# Mutating a nanobody against YoeB

Our target was the bacterial putative mRNA interferase YoeB: MKIVFNERAWQEYMFWVSNDKMIVKKINELIKDIIKDPYSGIGKPEKLKYDKKDLYSRRINLEHRLVYHIENNNLIITSCKYHYNKE

Our starting binder was this nanobody, numbered sequentially along its chain: EVQLVESGGGLVQAGDSLRLSCTASGRISSSDPMAWFRQAPGKEREFVSVIIQATDFTDYADSVRGRFSISADSAKNTVYLQMNSLKPEDTAVYYCAVQVYSKVIIIREDEFFQHWGQGTQVTVSS

Predicted starting complex, target first:
Amino acid sequence: MKIVFNERAWQEYMFWVSNDKMIVKKINELIKDIIKDPYSGIGKPEKLKYDKKDLYSRRINLEHRLVYHIENNNLIITSCKYHYNKE
Amino acid sequence: EVQLVESGGGLVQAGDSLRLSCTASGRISSSDPMAWFRQAPGKEREFVSVIIQATDFTDYADSVRGRFSISADSAKNTVYLQMNSLKPEDTAVYYCAVQVYSKVIIIREDEFFQHWGQGTQVTVSS
Repeated sequence: MKIVFNERAWQEYMFWVSNDKMIVKKINELIKDIIKDPYSGIGKPEKLKYDKKDLYSRRINLEHRLVYHIENNNLIITSCKYHYNKE
Repeated sequence: EVQLVESGGGLVQAGDSLRLSCTASGRISSSDPMAWFRQAPGKEREFVSVIIQATDFTDYADSVRGRFSISADSAKNTVYLQMNSLKPEDTAVYYCAVQVYSKVIIIREDEFFQHWGQGTQVTVSS
């Protein structure tokens, strides 16, 4: 399984390096768990209701989520800051 | 002008250990993924391991997981591959590579790494 960070996810990942390394460690833990099983595991996996993609989230903490989808056996990480379902 | 120099290859016996080094020069950030790939004669180049120093993220190909360990010394601009419990099927030329500047980060695919070392030969006899 390939691991892909889009531009937003990469920028947010690097933001956490400078701002809270415990969040970085949690993100790394979640990524390794997703590779093992994309749809179940730690961080309360949840399918997000968006029309065109089967997006999933894992809980980083109360405020922040790791958002991803699986496409052609690739893990595509789309964000790792803030909480979805605004509007 | 990014240059990578691998060292530490050699001829060893099955069950032995070996440590490869990759020293980088030029403009490289701790956020740039650095990886090891290998190519056995007559085979395609394959992913071995990757490290992102800034985040402490490491990953491994399934064929080496639990036997190989990747690490870095940022003061020396050097990445290491500790190879334990070596097998004849580990015989290959090992390449170090770095992914500098990309809008999309893909950390297991050789085509997304822009700079490569010349390689170091590892030969494991039975």

Every structure and binding outcome here came from computational prediction, and none was measured at the bench.

## P33R and R108D

We began with a pair of binder mutations, P33R in CDR1 and R108D in CDR3. Pro33 had grazed the target's Trp10, while Arg108 had hydrogen-bonded to the backbone of its Met1. The variant was predicted to rank below the current lead, at that point the starting design, so we set it aside. Arg33 rested against Trp10 and Asp108 against the target's Lys2, but the Met1 bond was gone. That loss may have mattered, though either mutation could have been responsible.

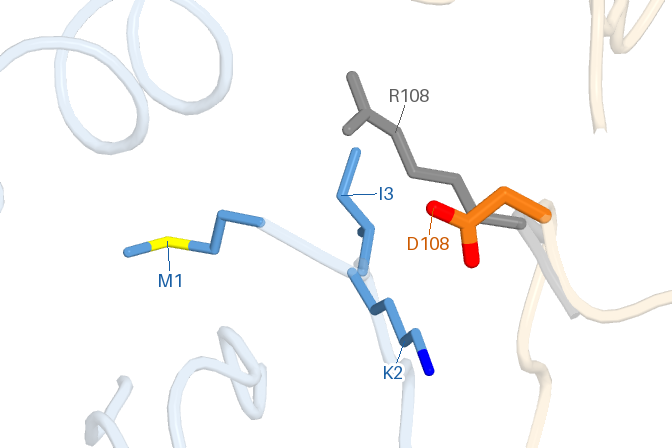
R108D beside the target's Met1, Lys2 and Ile3, with the old side chain gray, the new one orange and target residues blue. Throughout, dashed lines are the polar contacts of just the one model drawn; the text follows the consensus of the predictions, so the two can differ.

## E109L

Next door in CDR3, E109L replaced a glutamate that had formed a salt bridge with the target's Lys2. The modelled binder held on more loosely than the current lead. Leucine still touched Lys2, but a hydrocarbon side chain was probably a poor neighbour for that charged residue.

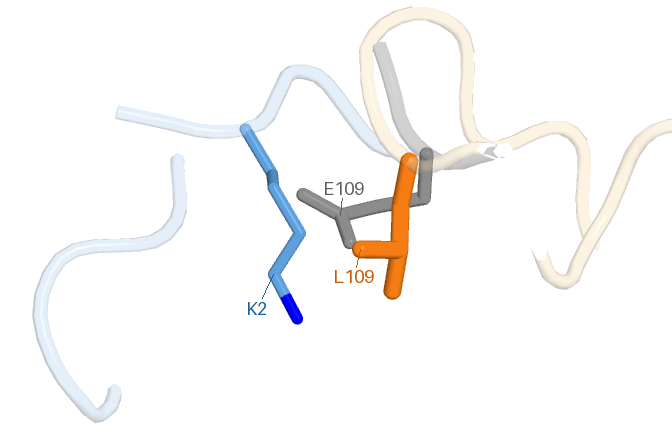
E109L beside the target's Lys2.

## E109S

E109S removed the same salt bridge, this time with a small, polar residue. Predicted binding came out stronger, and this variant became the current lead. Ser109 stayed against Lys2, and the binder's Glu111 took over the salt bridge. The binder's Arg108 also settled against the target's Ile3, although Ala54 in CDR2 left the target's Val17. Serine may have made room for its neighbours to fit better.

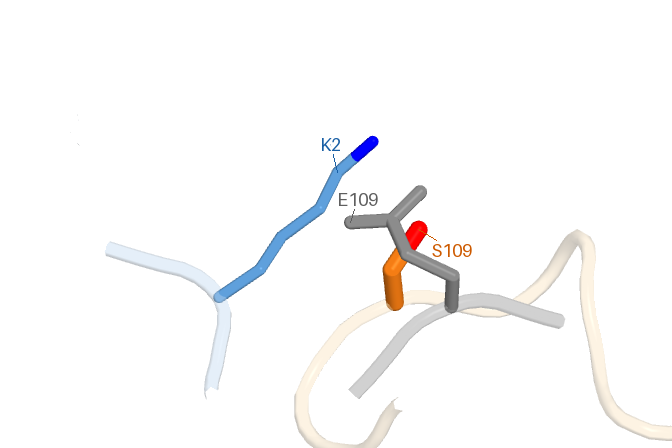
E109S beside the target's Lys2.

## I52D and I107Y

With Ser109 in place, we came to I52D and I107Y. Ile52 in CDR2 had leaned on Trp10, in a target helix. Ile107 in CDR3 had lain against Ile3, in a target strand, and the two had been hydrogen-bonded through their backbones. The variant was predicted to rank far below the current lead. The model could not place it reliably, so we had no new contacts to read. A charge at a hydrophobic contact and a bulky ring at the strand were both plausible culprits.

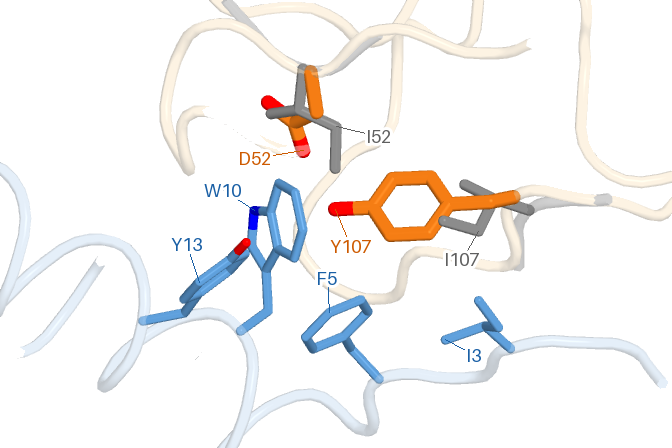
I52D and I107Y laid onto the earlier design's pose, with the target's Ile3, Phe5, Trp10 and Tyr13.

## K103Y and S109Q

K103Y and S109Q both fell in CDR3. Lys103 had shared a backbone hydrogen bond with the target's Glu7, and Ser109 had sat against its Lys2. In the prediction, this binder held on far more loosely than the current lead. Tyr103 only brushed Glu7, and although Gln109 still reached Lys2, the binder's Glu111 lost its salt bridge. Glutamine may have crowded that pairing, but we could not separate its effect from the tyrosine's.

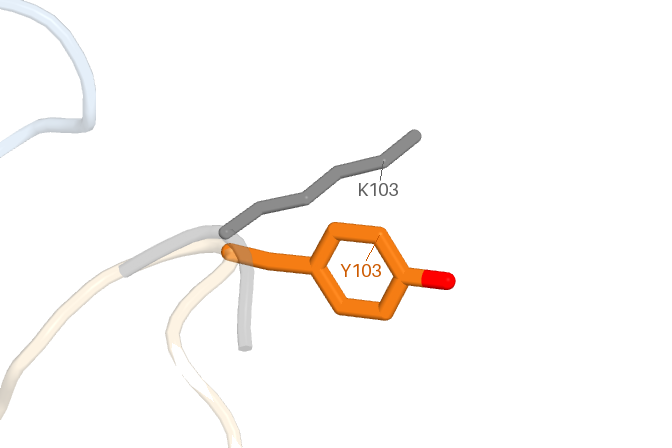
A close-up of K103Y, with no target residue near enough to be drawn.

## I107R

I107R put a long, charged side chain where the binder's isoleucine had paired with the target's Ile3. Computed binding came out far weaker than for the current lead. Arg107 lay against the target's Lys2 instead, and the backbone bond to Ile3 disappeared. So did the bond from the binder's Ile105 to the target's Phe5, and the contact from its Ile106 to Val4. The binder's Phe57 also traded the target's Lys32 for Ile3. CDR3 had apparently needed the strand-favoring isoleucine to stay aligned with the target's strand.

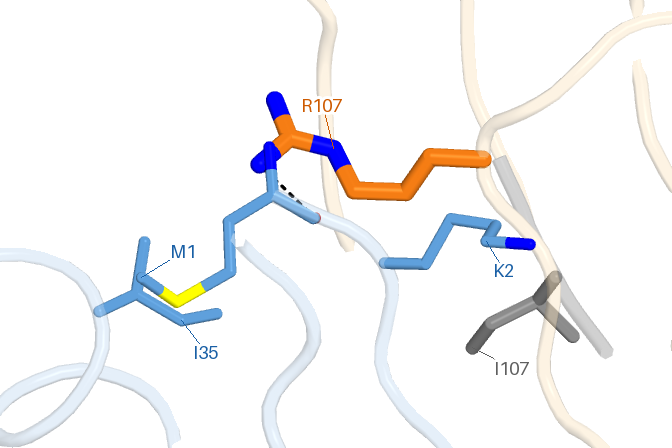
I107R with the old binder laid onto the new pose, beside the target's Met1, Lys2 and Ile35.

## S31D

Over in CDR1, S31D changed a serine that had nestled against Met14, on a target helix. The variant was predicted to rank far below the current lead. Asp31 still touched Met14, so the contacts did not explain the drop. Perhaps it was costly to shield a carboxylate from water beside a hydrophobic methionine.

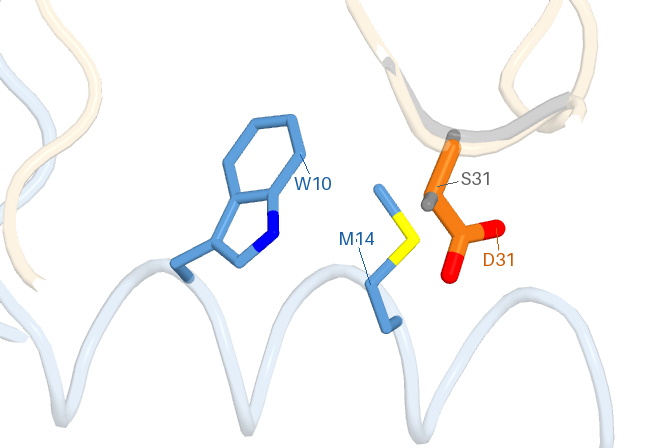
S31D beside the target's Trp10 and Met14.

## D56W

D56W, in CDR2, replaced an aspartate that had only skimmed the target's Asn28. The modelled binder held on more tightly, and we carried Trp56 forward in the current lead. Its ring lay against the target's helical residues Lys21 and Val24. A lysine offers a stretch of hydrocarbon below its charged tip, so the tryptophan probably covered nonpolar surface that aspartate had left unused.

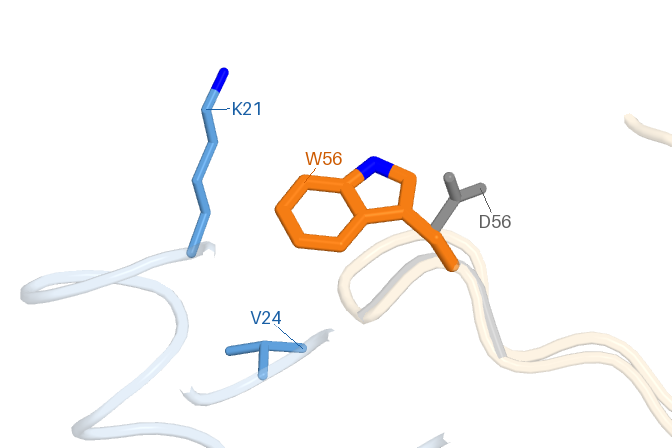
D56W beside the target's Lys21 and Val24.

## T58I and I106V

Then came T58I in CDR2 with I106V in CDR3. Thr58 had hardly reached the target's Lys32, while Ile106 had rested on its Lys2 and Val4. Predicted binding came out stronger, and both mutations joined the current lead. The backbone of Ile58 now hydrogen-bonded to Lys32, and Val106 kept the old contacts. Since the new bond used the backbone, any help from the isoleucine side chain was probably indirect. Neither mutation was tested alone, so neither could take the credit.

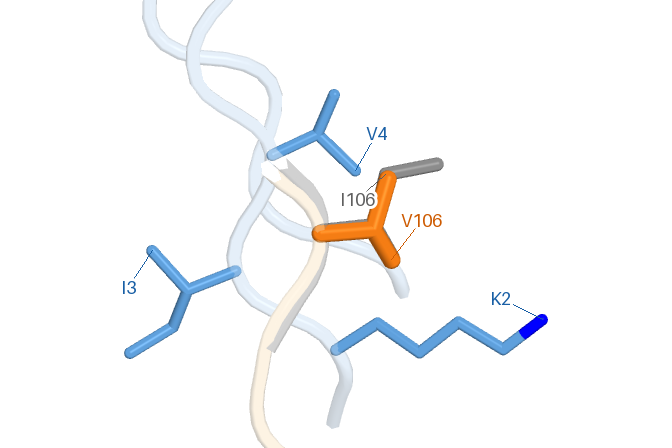
I106V beside the target's Lys2, Ile3 and Val4.

## E111R

E111R reversed the charge of the CDR3 glutamate that had been salt-bridged to the target's Lys2. The variant was predicted to rank below the current lead. Arg111 found no lasting partner, as we might expect of one positive charge near another. The disturbance seemed to spread: the binder's Phe57 and Ile58 let go of the target's Lys32, and its Ile107 no longer rested against Ile3.

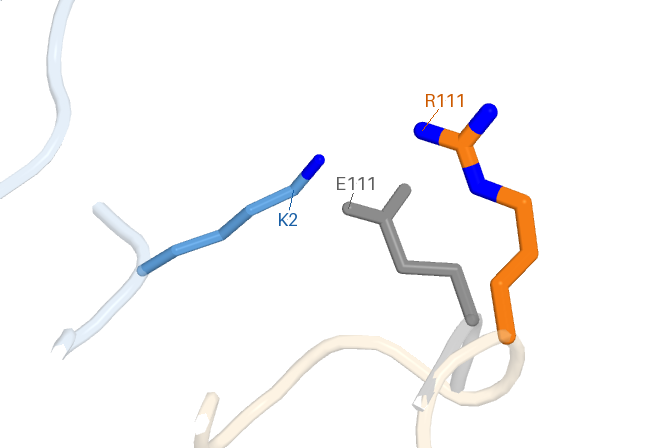
E111R beside the target's Lys2.

## F57P and Y101F

F57P and Y101F changed two of the binder's aromatic residues. Phe57 in CDR2 had spanned the target's Ile3, Asn28, Ile31 and Lys32, and Tyr101 in CDR3 had met its Trp10. In the model, this binder held on far more loosely than the current lead.

Pro57 merely grazed Asn28, and the binder's Thr55 lost its hold on the target's Tyr13 and Val24. Phe101 kept Trp10 and added Glu7, while the binder's Pro33 gained Trp10 and its Ile52 gained Tyr13 and Met14. Losing the broad ring at 57 looked the likelier cause, but the pair left that unproven.

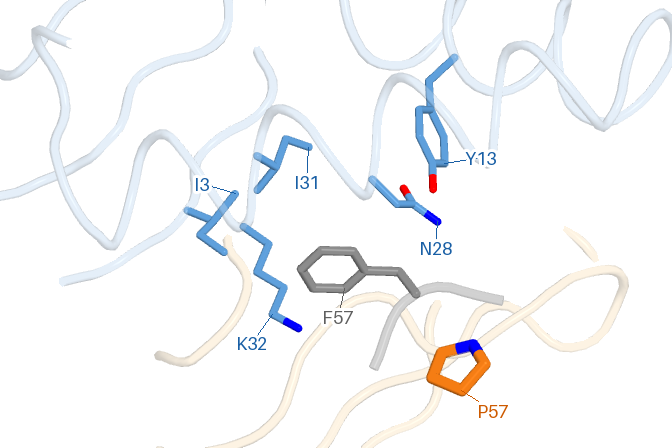
F57P beside the target's Ile3, Tyr13, Asn28, Ile31 and Lys32.

## S109G

S109G stripped away the binder side chain that had sat against the target's Lys2. Computed binding came out far weaker than for the current lead. Glycine scarcely reached Lys2, and the binder's Tyr101 left the target's Trp10, although its Ile107 picked up Phe5. Smallness alone was evidently not enough here, and glycine may have made CDR3 too flexible.

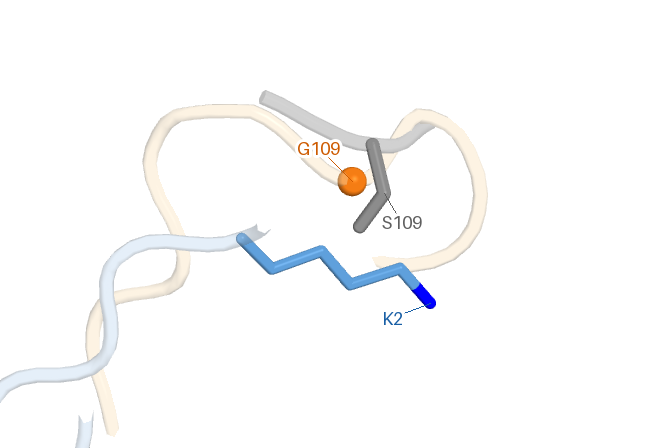
S109G beside the target's Lys2.

## I58H and R108S

We next combined I58H and R108S. The binder's Ile58 had made the backbone bond to the target's Lys32, and its Arg108 had bonded to Met1 while lying against Ile3. The variant was predicted to rank far below the current lead. Both new residues made only glancing contact. The binder's Glu111 also lost its salt bridge, and its Ile105 stopped resting against the target's Phe5. Both loops seemed to have loosened, and this variant alone could not apportion the blame.

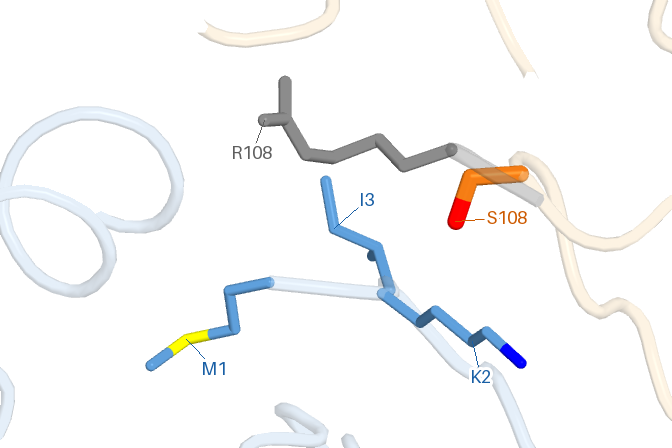
R108S beside the target's Met1, Lys2 and Ile3.

## I52K

I52K placed a positive charge where the binder's isoleucine had leaned on the target's Trp10. The binder was predicted to hold on far more loosely than the current lead, and no trustworthy arrangement of the complex emerged. Lysine can interact favorably with an aromatic ring, but this site apparently called for something compact and hydrophobic, which also fitted the earlier variant carrying aspartate.

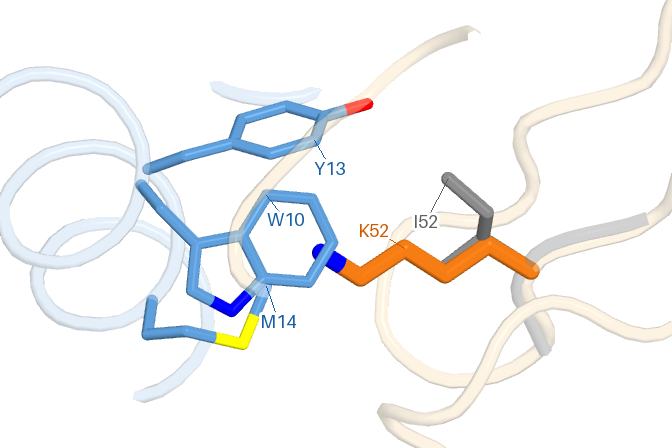
I52K laid onto the earlier design's pose, with the target's Trp10, Tyr13 and Met14.

## S31L

S31L offered the target's Met14 a hydrophobic partner in place of the binder's serine. Predicted binding came out weaker than for the current lead. Leu31 did touch Met14, but the binder's Thr55 lost the target's Val24, and its Lys103 lost the backbone bond to Glu7. Leucine and aspartate are both larger than serine, so space may have been tight here.

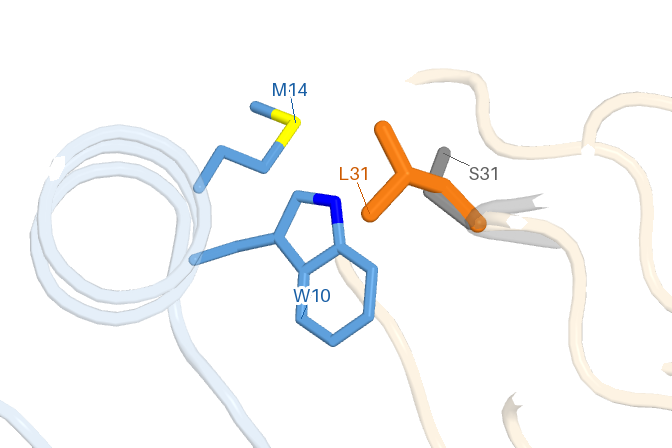
S31L beside the target's Trp10 and Met14.

## I52K and R108V

I52K returned alongside R108V, altering the binder residues that had met the target's Trp10 and its Met1 and Ile3, respectively. The variant was predicted to rank far below the current lead, and its position on the target was uncertain. Lys52 alone had done much the same, so we learned little about valine at 108.

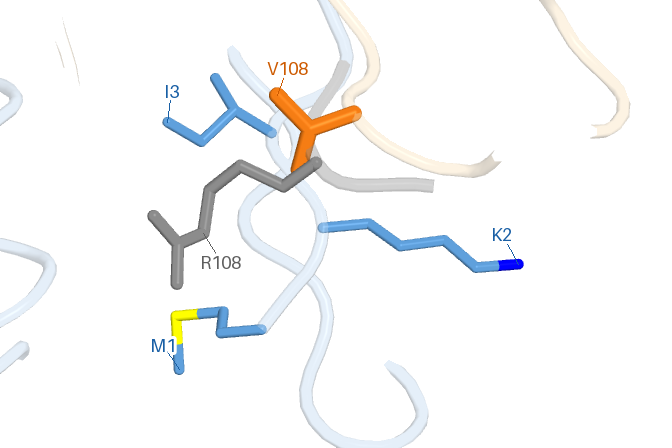
R108V laid onto the earlier design's pose, with the target's Met1, Lys2 and Ile3.

## I52L

I52L exchanged the binder's isoleucine against the target's Trp10 for its isomer. The modelled binder held on more loosely than the current lead. Leucine kept the Trp10 contact, and no other change in contacts accounted for the result. It fared better than lysine had, suggesting that hydrophobicity mattered and that isoleucine's branching close to the backbone refined the fit.

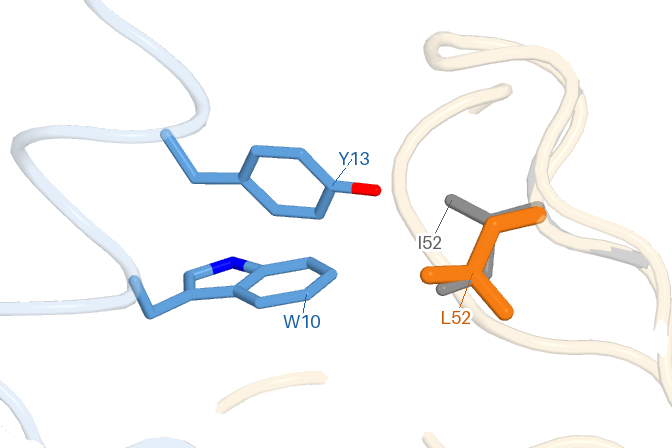
I52L beside the target's Trp10 and Tyr13.

## R108S

R108S, on its own, shortened the binder residue that had reached the target's Met1 backbone and Ile3. Computed binding came out far weaker than for the current lead. Ser108 only brushed Lys2 and Ile3. The binder's Glu111 lost its salt bridge and its Phe57 left the target's Lys32, while contact with the target's Phe5 passed from Ile105 to Ile107. Arginine's reach had probably steadied the surrounding interface, and its removal could have explained the earlier drop without any help from His58.

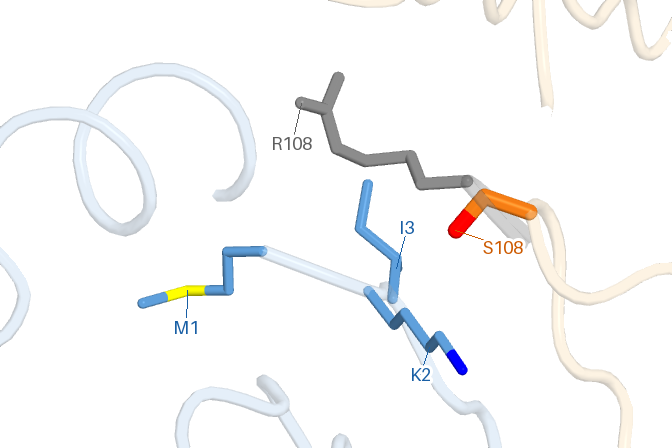
R108S beside the target's Met1, Lys2 and Ile3.

## The design with D56W, T58I, I106V and E109S

Our best design carried these four mutations. It was predicted to bind far better than the starting nanobody, with a confidently modelled interface.

Its sequence was: EVQLVESGGGLVQAGDSLRLSCTASGRISSSDPMAWFRQAPGKEREFVSVIIQATWFIDYADSVRGRFSISADSAKNTVYLQMNSLKPEDTAVYYCAVQVYSKVIVIRSDEFFQHWGQGTQVTVSS

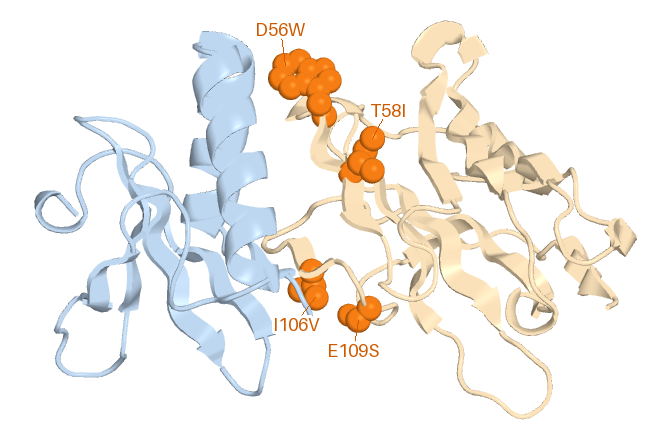
The whole final complex, with the target pale blue, the binder pale orange and side chains that differ from the start as orange spheres.

So what did this target want? The predictions favored a CDR3 running along its N-terminal strand, with backbone bonds from the binder's Ile107, Ile105 and Lys103 to the target's Ile3, Phe5 and Glu7. Branched hydrophobic side chains suited binder positions 105 to 107. Around the target's Met1 and Lys2, the favored partners were a long arginine at 108, a small polar serine at 109 and an acidic glutamate at 111.

On the target's helices, the predictions favored the binder's Ile52 against Trp10, with Tyr101 alongside, and its small Ser31 against Met14. They favored large aromatic rings in CDR2, with Trp56 over the target's Lys21 and Val24 and Phe57 across Ile3, Asn28, Ile31 and Lys32. Beside them, the binder's Thr55 bonded to the target's Tyr13 and Asn28, and the backbone of Ile58 to Lys32.

The changes to avoid, by these predictions, were charges at binder positions 31, 52 and 107, leucine at 31, 52 or 109, glycine at 109, a short side chain at 108, a positive charge at 111 and, less certainly, proline at 57.